A surface of leucine, isoleucine, methionine and tryptophan side chains, interspersed with charged and polar groups, poses a double problem. A binder must cover the nonpolar parts closely, and it must offer a partner to any polar group it takes away from water. Our example is a mostly helical site on a winged helix-turn-helix domain-containing protein from the TACK group of archaea, and the binder is a nanobody of 122 residues.

Target sequence: MNLDEYSKEQLWKMLVDAVHGSFMYASHKAYVRDSILPSQPEVSALELAERLSIPIAEGIVILEELAEAKKAQAAQPK

Starting nanobody: QVQLVESGGGSVQPGGSLRLSCVVSGYTDILLGVGWFRQVPGKGLEWVSGISVEEGTAYYADSVKGRFTISQDNAKNTVYLQMNSLKPEDTAMYYCAALFLDPITKELSGYWGKGTQVTVSS

Predicted complex (target, then binder):
Amino acid sequence: MNLDEYSKEQLWKMLVDAVHGSFMYASHKAYVRDSILPSQPEVSALELAERLSIPIAEGIVILEELAEAKKAQAAQPK
Amino acid sequence: QVQLVESGGGSVQPGGSLRLSCVVSGYTDILLGVGWFRQVPGKGLEWVSGISVEEGTAYYADSVKGRFTISQDNAKNTVYLQMNSLKPEDTAMYYCAALFLDPITKELSGYWGKGTQVTVSS
Repeated sequence: MNLDEYSKEQLWKMLVDAVHGSFMYASHKAYVRDSILPSQPEVSALELAERLSIPIAEGIVILEELAEAKKAQAAQPK
Repeated sequence: QVQLVESGGGSVQPGGSLRLSCVVSGYTDILLGVGWFRQVPGKGLEWVSGISVEEGTAYYADSVKGRFTISQDNAKNTVYLQMNSLKPEDTAMYYCAALFLDPITKELSGYWGKGTQVTVSS
């Protein structure tokens, strides 16, 4: 039986909290932003997980947050 | 097809303990997390506890912290909820739920178990 959207969001929030609680999260995110994305803008969360030896959920969160930050910067007035 | 099978429910007196199990099978997508929810008839679902399958990190609702412990086996297909110091207000149908990632479509999907009844009364 499929989860309703509220219950999926509760489980996903738990995973995001786990990712953010990792001591190395900020360092991994900065490395992806500064050293991987410039040459591989199409990198997947699965590839990040393998290359950096991080959980797949961390790869997903990093890519989503960096994509959102880039969208927010592009929308800012000068 | 994805199957989640809960077991370990039953009737206990206040202060007693139970251990719930959830066996997750039949999936081809990536299992990211497993959680426990509970429902009293006529009430909404309440999130109880969850575990990140990849990291083994456990989380708890405030109402169960210090009394319940979530864990997983080495194969990461079975999740346990050890419930200690049980109270009448813990009486509910307990459901496990699992969250998956389709690595191709990048979509998240989730599934319920059938539930197991926990009853705490004198």

All structures and outcomes here are computed predictions about the interface, and none is measured. Numbering is sequential along each chain and follows no antibody scheme. Residues belong to the binder unless marked as the target's.

At the outset, the nanobody's framework meets the target's N-terminal helix, and its three CDR loops reach across that helix toward the region around target Ile56. Each variant is made from the working design, the best so far, and compared with it.

With p.Leu101Gln and p.Leu108Thr in CDR3, the binder likely ranks far below the starting design. Leu101 lies against target Ile60, while Leu108 covers target Trp12 and makes a backbone hydrogen bond to target Lys8. The variant has no reliable pose. Both mutations put polar groups against nonpolar surface, a plausible cost that we cannot divide between them.

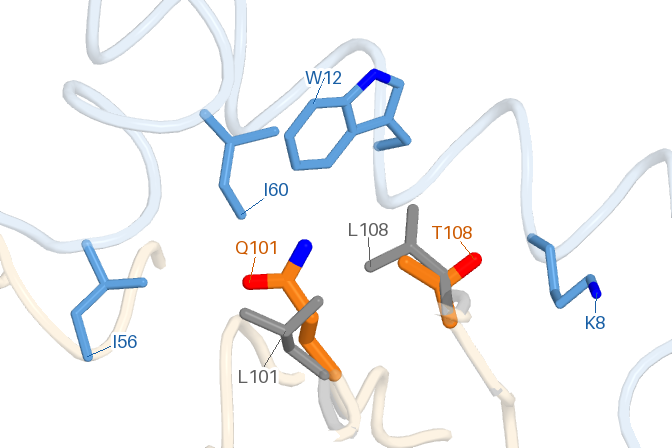
p.Leu101Gln and p.Leu108Thr overlaid on the earlier pose, with old side chains in gray, new ones in orange, and target Lys8, Trp12, Ile56 and Ile60 in blue. In every panel, a dashed line is a polar contact in that particular model; the text follows the consensus of the predictions, so the two can differ.

For p.Gly33Leu in CDR1, predicted affinity goes down. Gly33 only grazes target Met14 and Leu15; leucine packs against both, and Trp47 also reaches target Met14. However, Leu32, Ala97 and Leu99 lose target Leu15, Leu3 and Lys8, respectively. The added bulk seems to fill one space at its neighbours' expense.

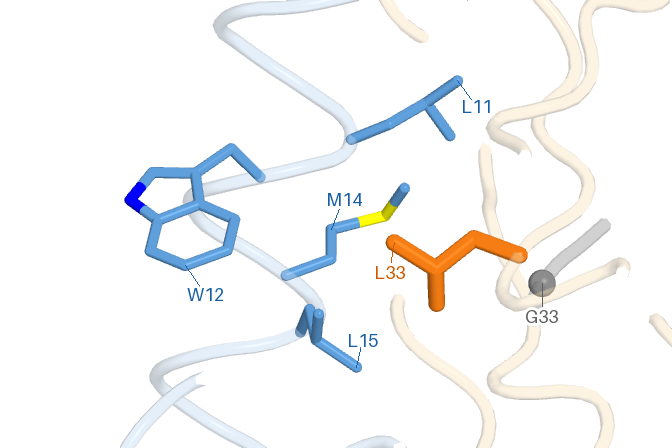
p.Gly33Leu beside target Leu11, Trp12, Met14 and Leu15.

The CDR2 pair p.Ile51Leu and p.Ser52Lys seems to hurt predicted binding severely. Both original residues skim target Met14, and Ser52 also approaches target Leu15 and Ala18. No dependable complex emerges. A long, charged lysine may suit this nonpolar patch poorly, although the change at 51 could contribute.

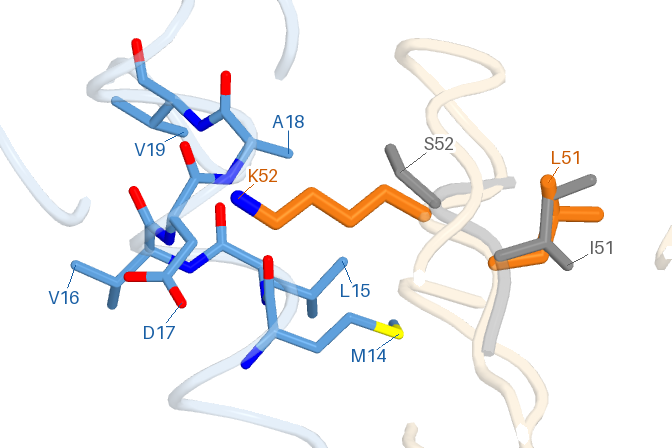
p.Ile51Leu and p.Ser52Lys overlaid on the earlier pose, near target Met14, Leu15 and Ala18.

Carrying p.Gly33Asp and p.Val34Met in CDR1, the binder is expected to rank far below the working design. The original residues lightly touch target Leu11, Met14 and Leu15 between them, and the variant cannot be placed with confidence. Burying a carboxylate there is probably costly, and methionine may add crowding.

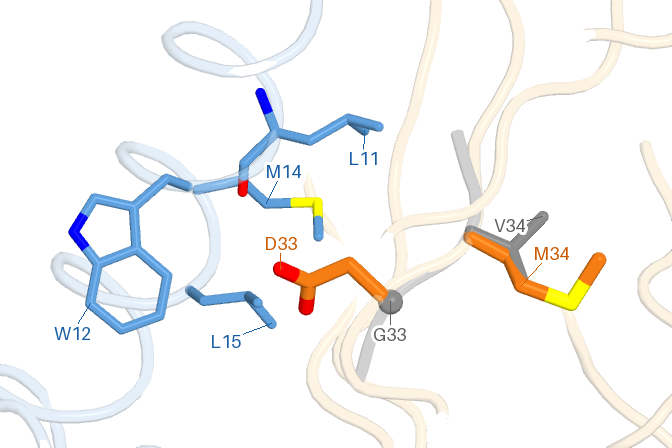
p.Gly33Asp and p.Val34Met overlaid on the earlier pose, facing target Leu11, Met14 and Leu15.

With p.Glu55Ser in CDR2 and p.Leu108His in CDR3, computed affinity falls. Serine gives up the glutamate's packing on target Pro55 and merely brushes target Ala18. Histidine still covers target Trp12, but the backbone bond to target Lys8 disappears, as does Pro103's contact with target Leu46. Either mutation could be responsible.

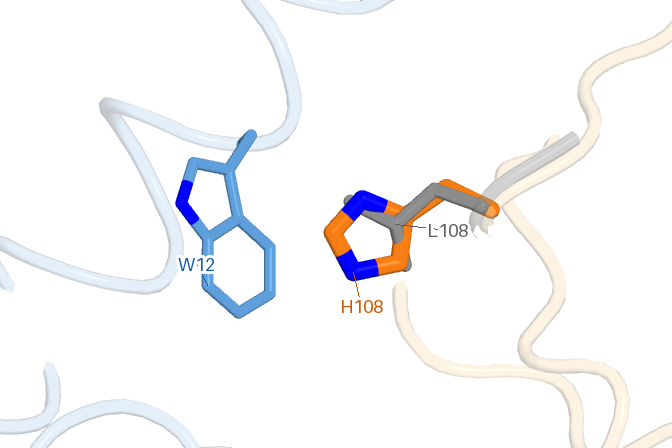
p.Leu108His against target Trp12.

Together, p.Gly35Tyr in CDR1 and p.Ala97Glu in CDR3 appear to damage modelled binding badly. Gly35 lies just within reach of target Leu11, and Ala97 rests on target Leu3. The variant finds no convincing pose, perhaps because a large ring and a charge replace small residues facing leucines.

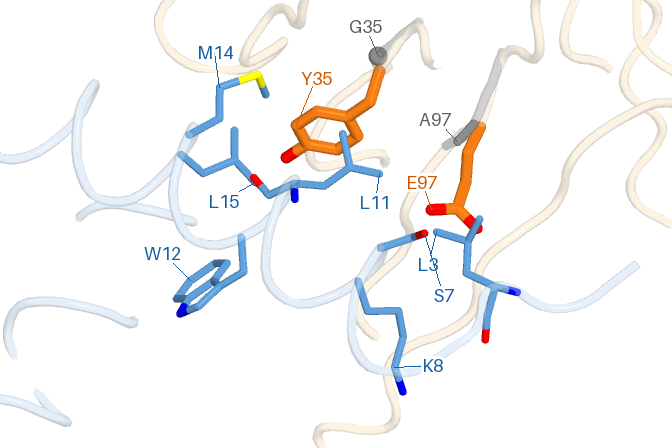
p.Gly35Tyr and p.Ala97Glu overlaid on the earlier pose, near target Leu3 and Leu11.

With p.Glu54Thr alone, the binder likely ranks far below the working design. In CDR2, Glu54 packs on target Pro55 and Ile56 and hydrogen-bonds to the backbone of target Ile56 and Ala57. Threonine yields no trustworthy pose. Backbone NH groups at the start of a helix are good partners for a carboxylate, and we can infer that a short, neutral side chain cannot take over this role.

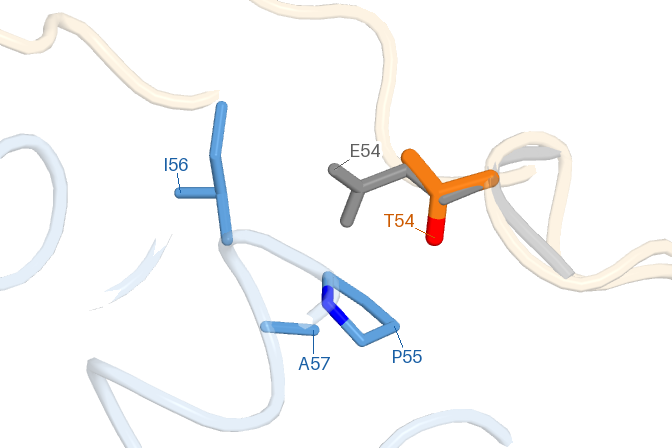
p.Glu54Thr overlaid on the earlier pose, beside target Pro55, Ile56 and Ala57.

For p.Glu107Arg and p.Tyr111Asp in CDR3, predicted affinity rises. Position 107 has no stable target contact before or after, and aspartate gives up the tyrosine's contact with target Asn2. Elsewhere, framework Phe37 and Leu45 gain target Tyr6, while Tyr59 loses target Asp17, Pro103 loses target Leu46, and Leu108 loses its bond to target Lys8. The benefit may be indirect, since the new side chains' contacts do not explain it. Both mutations enter the working design.

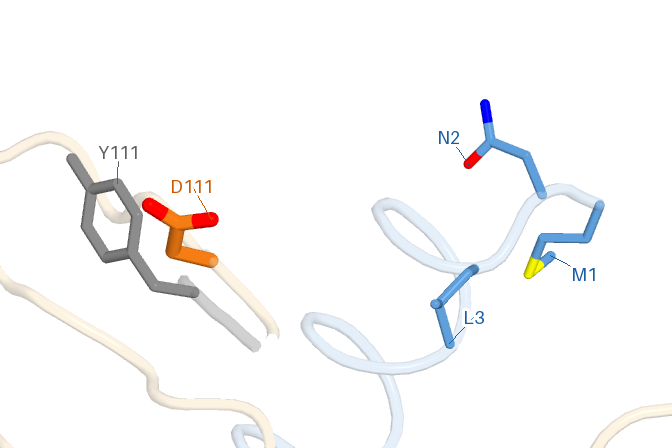
p.Tyr111Asp near target Met1, Asn2 and Leu3.

Introducing p.Lys106Arg in CDR3 seems to hurt predicted binding. Arginine packs on target Ser44, which lysine only grazes, but Phe37 and Leu45 both lose target Tyr6. In this setting, the local gain apparently fails to pay for the lost framework packing.

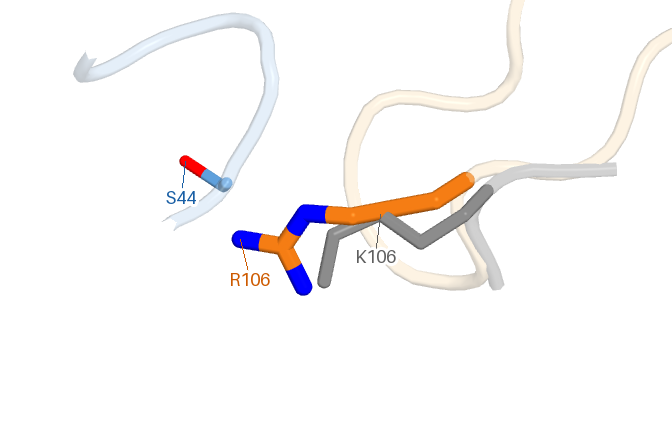
p.Lys106Arg beside target Ser44.

With p.Glu55Ser by itself, the binder is expected to rank below the working design. Serine makes no lasting target contact, whereas glutamate lies against target Pro55, and Trp112 gaining target Ser7 does not compensate. Both serine variants lose the proline contact, which suggests that side-chain length matters here.

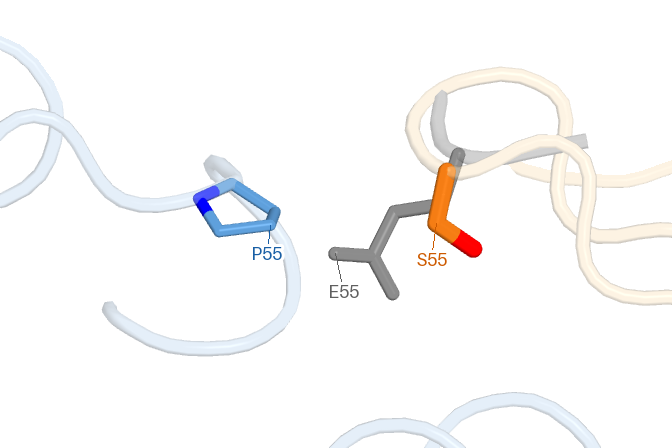
p.Glu55Ser beside target Pro55.

For p.Val34Ile in CDR1 with p.Ser52Pro in CDR2, computed affinity stays about level. Isoleucine, like valine, scarcely reaches target Leu11. Proline turns the serine's slight contact with target Met14 and Leu15 into packing, but Glu54 loses its bond to the backbone of target Ala57. Gain and loss may cancel, and neither mutation is kept.

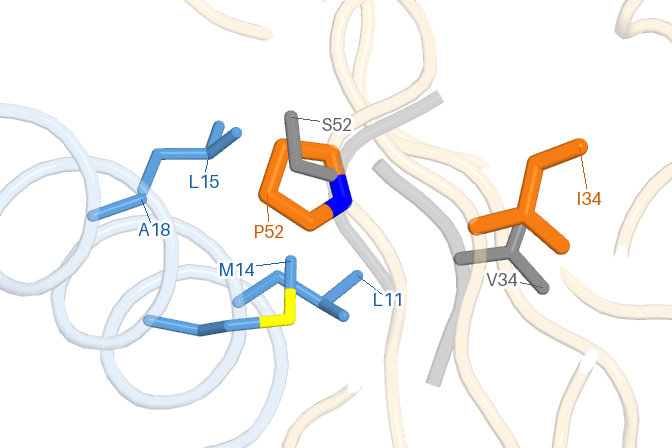
p.Val34Ile and p.Ser52Pro near target Leu11, Met14, Leu15 and Ala18.

Combining p.Leu101Tyr with p.Lys106Arg seems to help predicted binding. Where leucine packs only on target Ile60, tyrosine also covers target Ala45 and Ile56. Arg106 packs on target Ser44 and now hydrogen-bonds to the backbone of target Glu42, and Pro103 regains target Leu46. Since arginine alone is unfavourable in the same design, the broad ring probably supplies the gain or lets arginine settle differently, although tyrosine is not tested alone. Both mutations are carried forward.

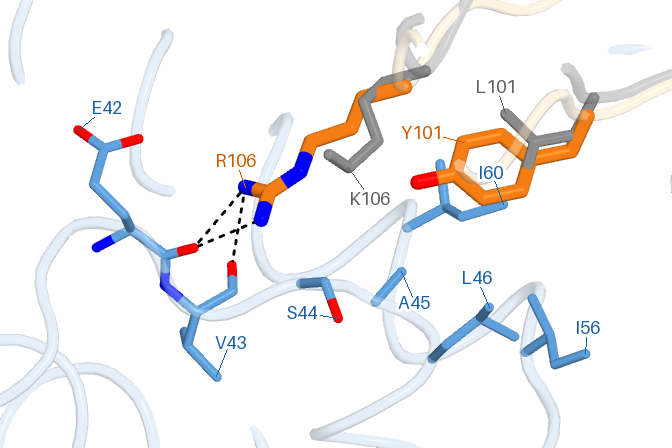
p.Leu101Tyr and p.Lys106Arg among target Glu42, Ser44, Ala45, Leu46, Ile56 and Ile60.

With p.Gly35Leu, the binder likely ranks far below the working design. Leucine packs on target Leu11, which glycine hardly meets, and on target Met14, while Trp112 gains target Ser7. Yet Phe37 loses target Leu11, and Leu99 loses target Lys8 and Trp12. As at position 33, a new side chain appears to wedge established contacts apart.

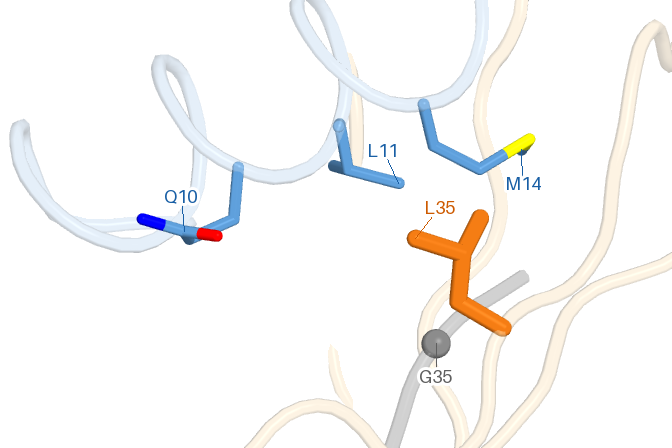
p.Gly35Leu against target Gln10, Leu11 and Met14.

For p.Tyr101Arg with p.Arg106Ile, modelled affinity drops steeply, and the pose becomes uncertain. The first mutation puts a charge where the ring covers target Ala45, Ile56 and Ile60. The second removes the side chain that packs on target Ser44 and bonds to the backbone of target Glu42. Either mismatch could matter.

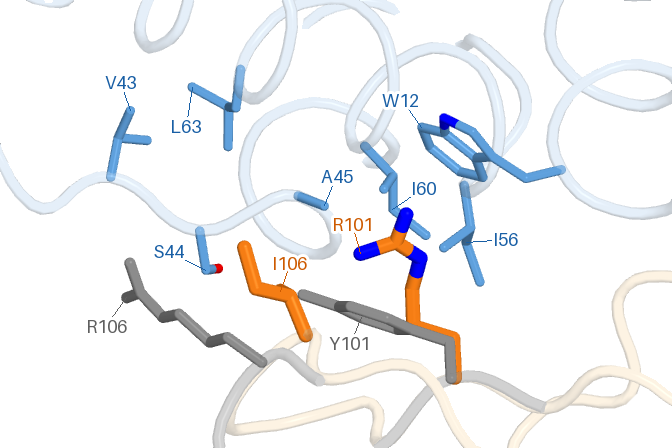
p.Tyr101Arg and p.Arg106Ile overlaid on the earlier pose, near target Ser44, Ala45, Ile56 and Ile60.

The pair p.Leu32Arg in CDR1 and p.Glu55Arg in CDR2 appears to harm predicted binding greatly. In the working design, Leu32 bridges target Leu15 and Ile60, and Glu55 rests on target Pro55. No credible pose is found. A guanidinium between two aliphatic residues is a likely liability, but the charge reversal at 55 may share the blame.

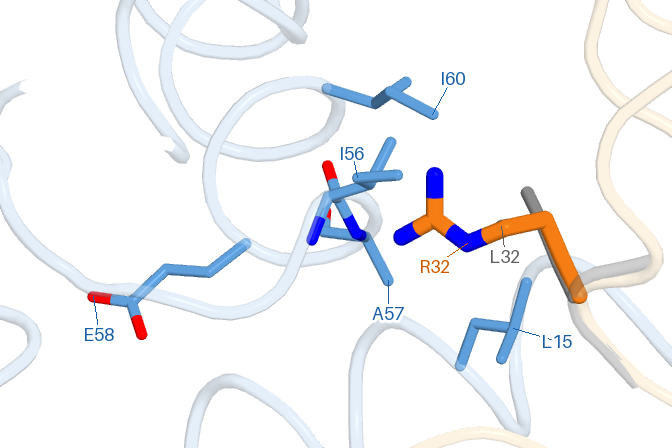
p.Leu32Arg overlaid on the earlier pose, near target Leu15, Ile56 and Ile60.

With p.Leu32Phe and p.Ile51Leu, the binder is expected to rank far below the working design, and its placement is unreliable. Phenylalanine keeps position 32 nonpolar but may be too bulky between target Leu15 and Ile60. Ile51 only skims target Met14, yet leucine there features in two heavily penalized pairs, so we cannot assume it is harmless.

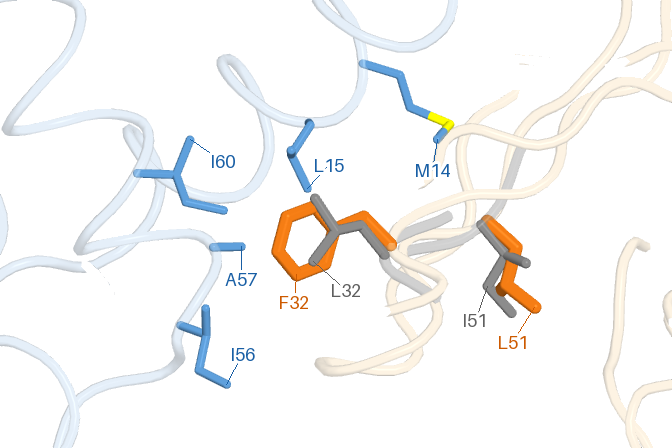
p.Leu32Phe and p.Ile51Leu near target Met14, Leu15, Ile56 and Ile60.

For p.Glu54Ile with the CDR3 mutation p.Gly110Met, computed affinity falls sharply. Isoleucine loses both hydrogen bonds and only brushes target Pro55, Ile56 and Ala57. Methionine trades the glycine's backbone bond with target Leu3 for packing on target Ser7, Lys8 and Leu11. Trp112 gains target Asp4 and Ser7, and Leu108 bonds to target Lys8 again, but Leu99 loses target Lys8 and Arg106 slips off target Ser44. The threonine result makes losing Glu54 the leading suspect, without clearing methionine.

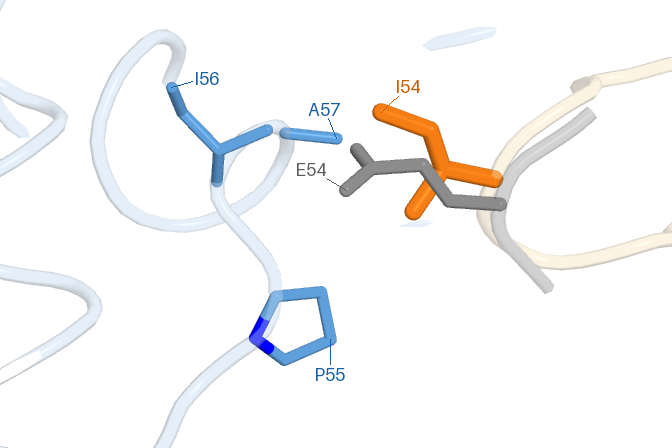
p.Glu54Ile beside target Pro55, Ile56 and Ala57.

On its own, p.Gly110Ala seems to help predicted binding. The backbone bond with target Leu3 is lost, but the new methyl group packs on target Lys8, and framework Trp112 gains a hydrogen bond to target Asp4. Methionine shows that bond too; alanine may offer it with less disturbance to its neighbours. The mutation joins the working design.

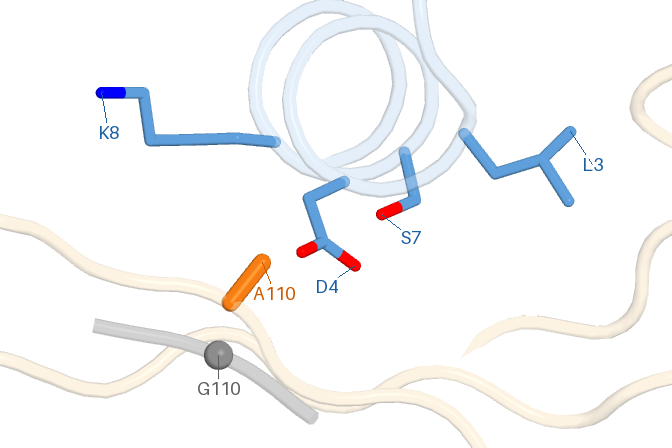
p.Gly110Ala near target Leu3, Asp4, Ser7 and Lys8.

With p.Tyr59Met in CDR2 and p.Tyr101Trp, the binder likely ranks alongside the working design. Methionine keeps target Met14 but releases target Ala18, which Thr57 picks up. Tyr101 by now packs on target Leu46 and Ile60; tryptophan adds target Ala45 and Ile56, while Leu32 loses target Ile56. Contacts seem mostly to change hands, and neither mutation is kept.

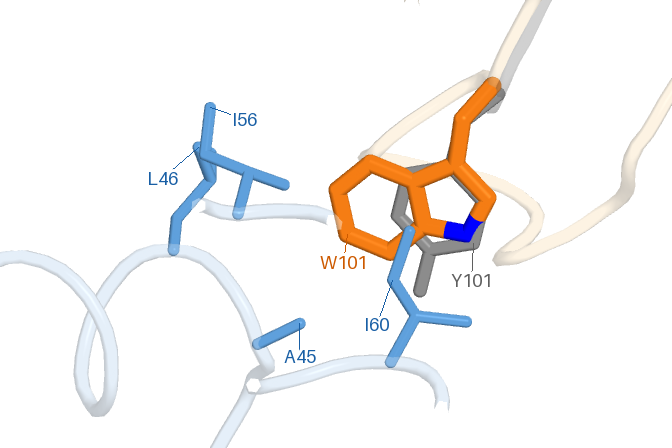
p.Tyr101Trp among target Ala45, Leu46, Ile56 and Ile60.

The best design overall therefore carries p.Leu101Tyr, p.Lys106Arg, p.Glu107Arg, p.Gly110Ala and p.Tyr111Asp, all in CDR3. It is predicted to bind far better than the starting nanobody, with a confidently modelled interface.

Final nanobody: QVQLVESGGGSVQPGGSLRLSCVVSGYTDILLGVGWFRQVPGKGLEWVSGISVEEGTAYYADSVKGRFTISQDNAKNTVYLQMNSLKPEDTAMYYCAALFYDPITRRLSADWGKGTQVTVSS

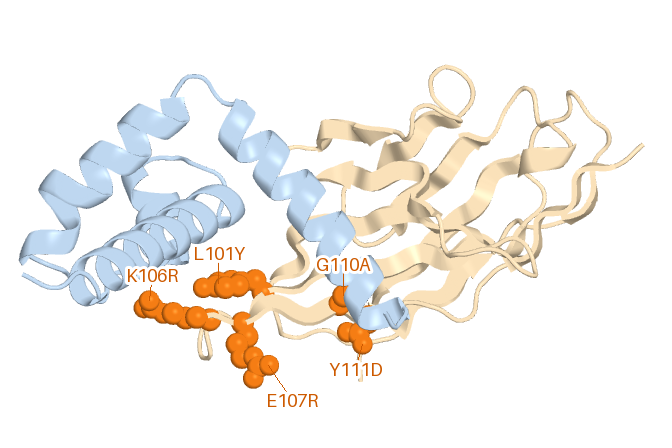
The whole final complex, with the target in pale blue, the binder in pale orange, and side chains that differ from the start as orange spheres.

What, then, does this target want? The predictions favor close nonpolar cover of its N-terminal helix, with Phe37 and Leu45 on target Tyr6, Phe37 and Leu99 on target Leu11, Leu99 and Leu108 on target Trp12, and Tyr59 on target Met14 and Ala18. Leu32 bridges target Leu15 and Ile56, and an aromatic ring at 101 suits the patch around target Leu46 and Ile60.

Among polar contacts, the clearest predicted preference is for Glu54 against the backbone of target Ile56 and Ala57, with Glu55 reaching target Pro55. Arg106, bonded to the backbone of target Glu42, is favored in company with Tyr101. Alanine suits position 110, packing on target Lys8 while Trp112 bonds to target Asp4. Arg107 and Asp111 are supported only as a pair, for reasons that remain unclear.

The predictions argue against bulk at Gly33 and Gly35 and against shortening either CDR2 glutamate. Less directly, since the evidence comes from paired mutations, they discourage charges facing the nonpolar patches. A new contact is best judged together with the contacts it displaces.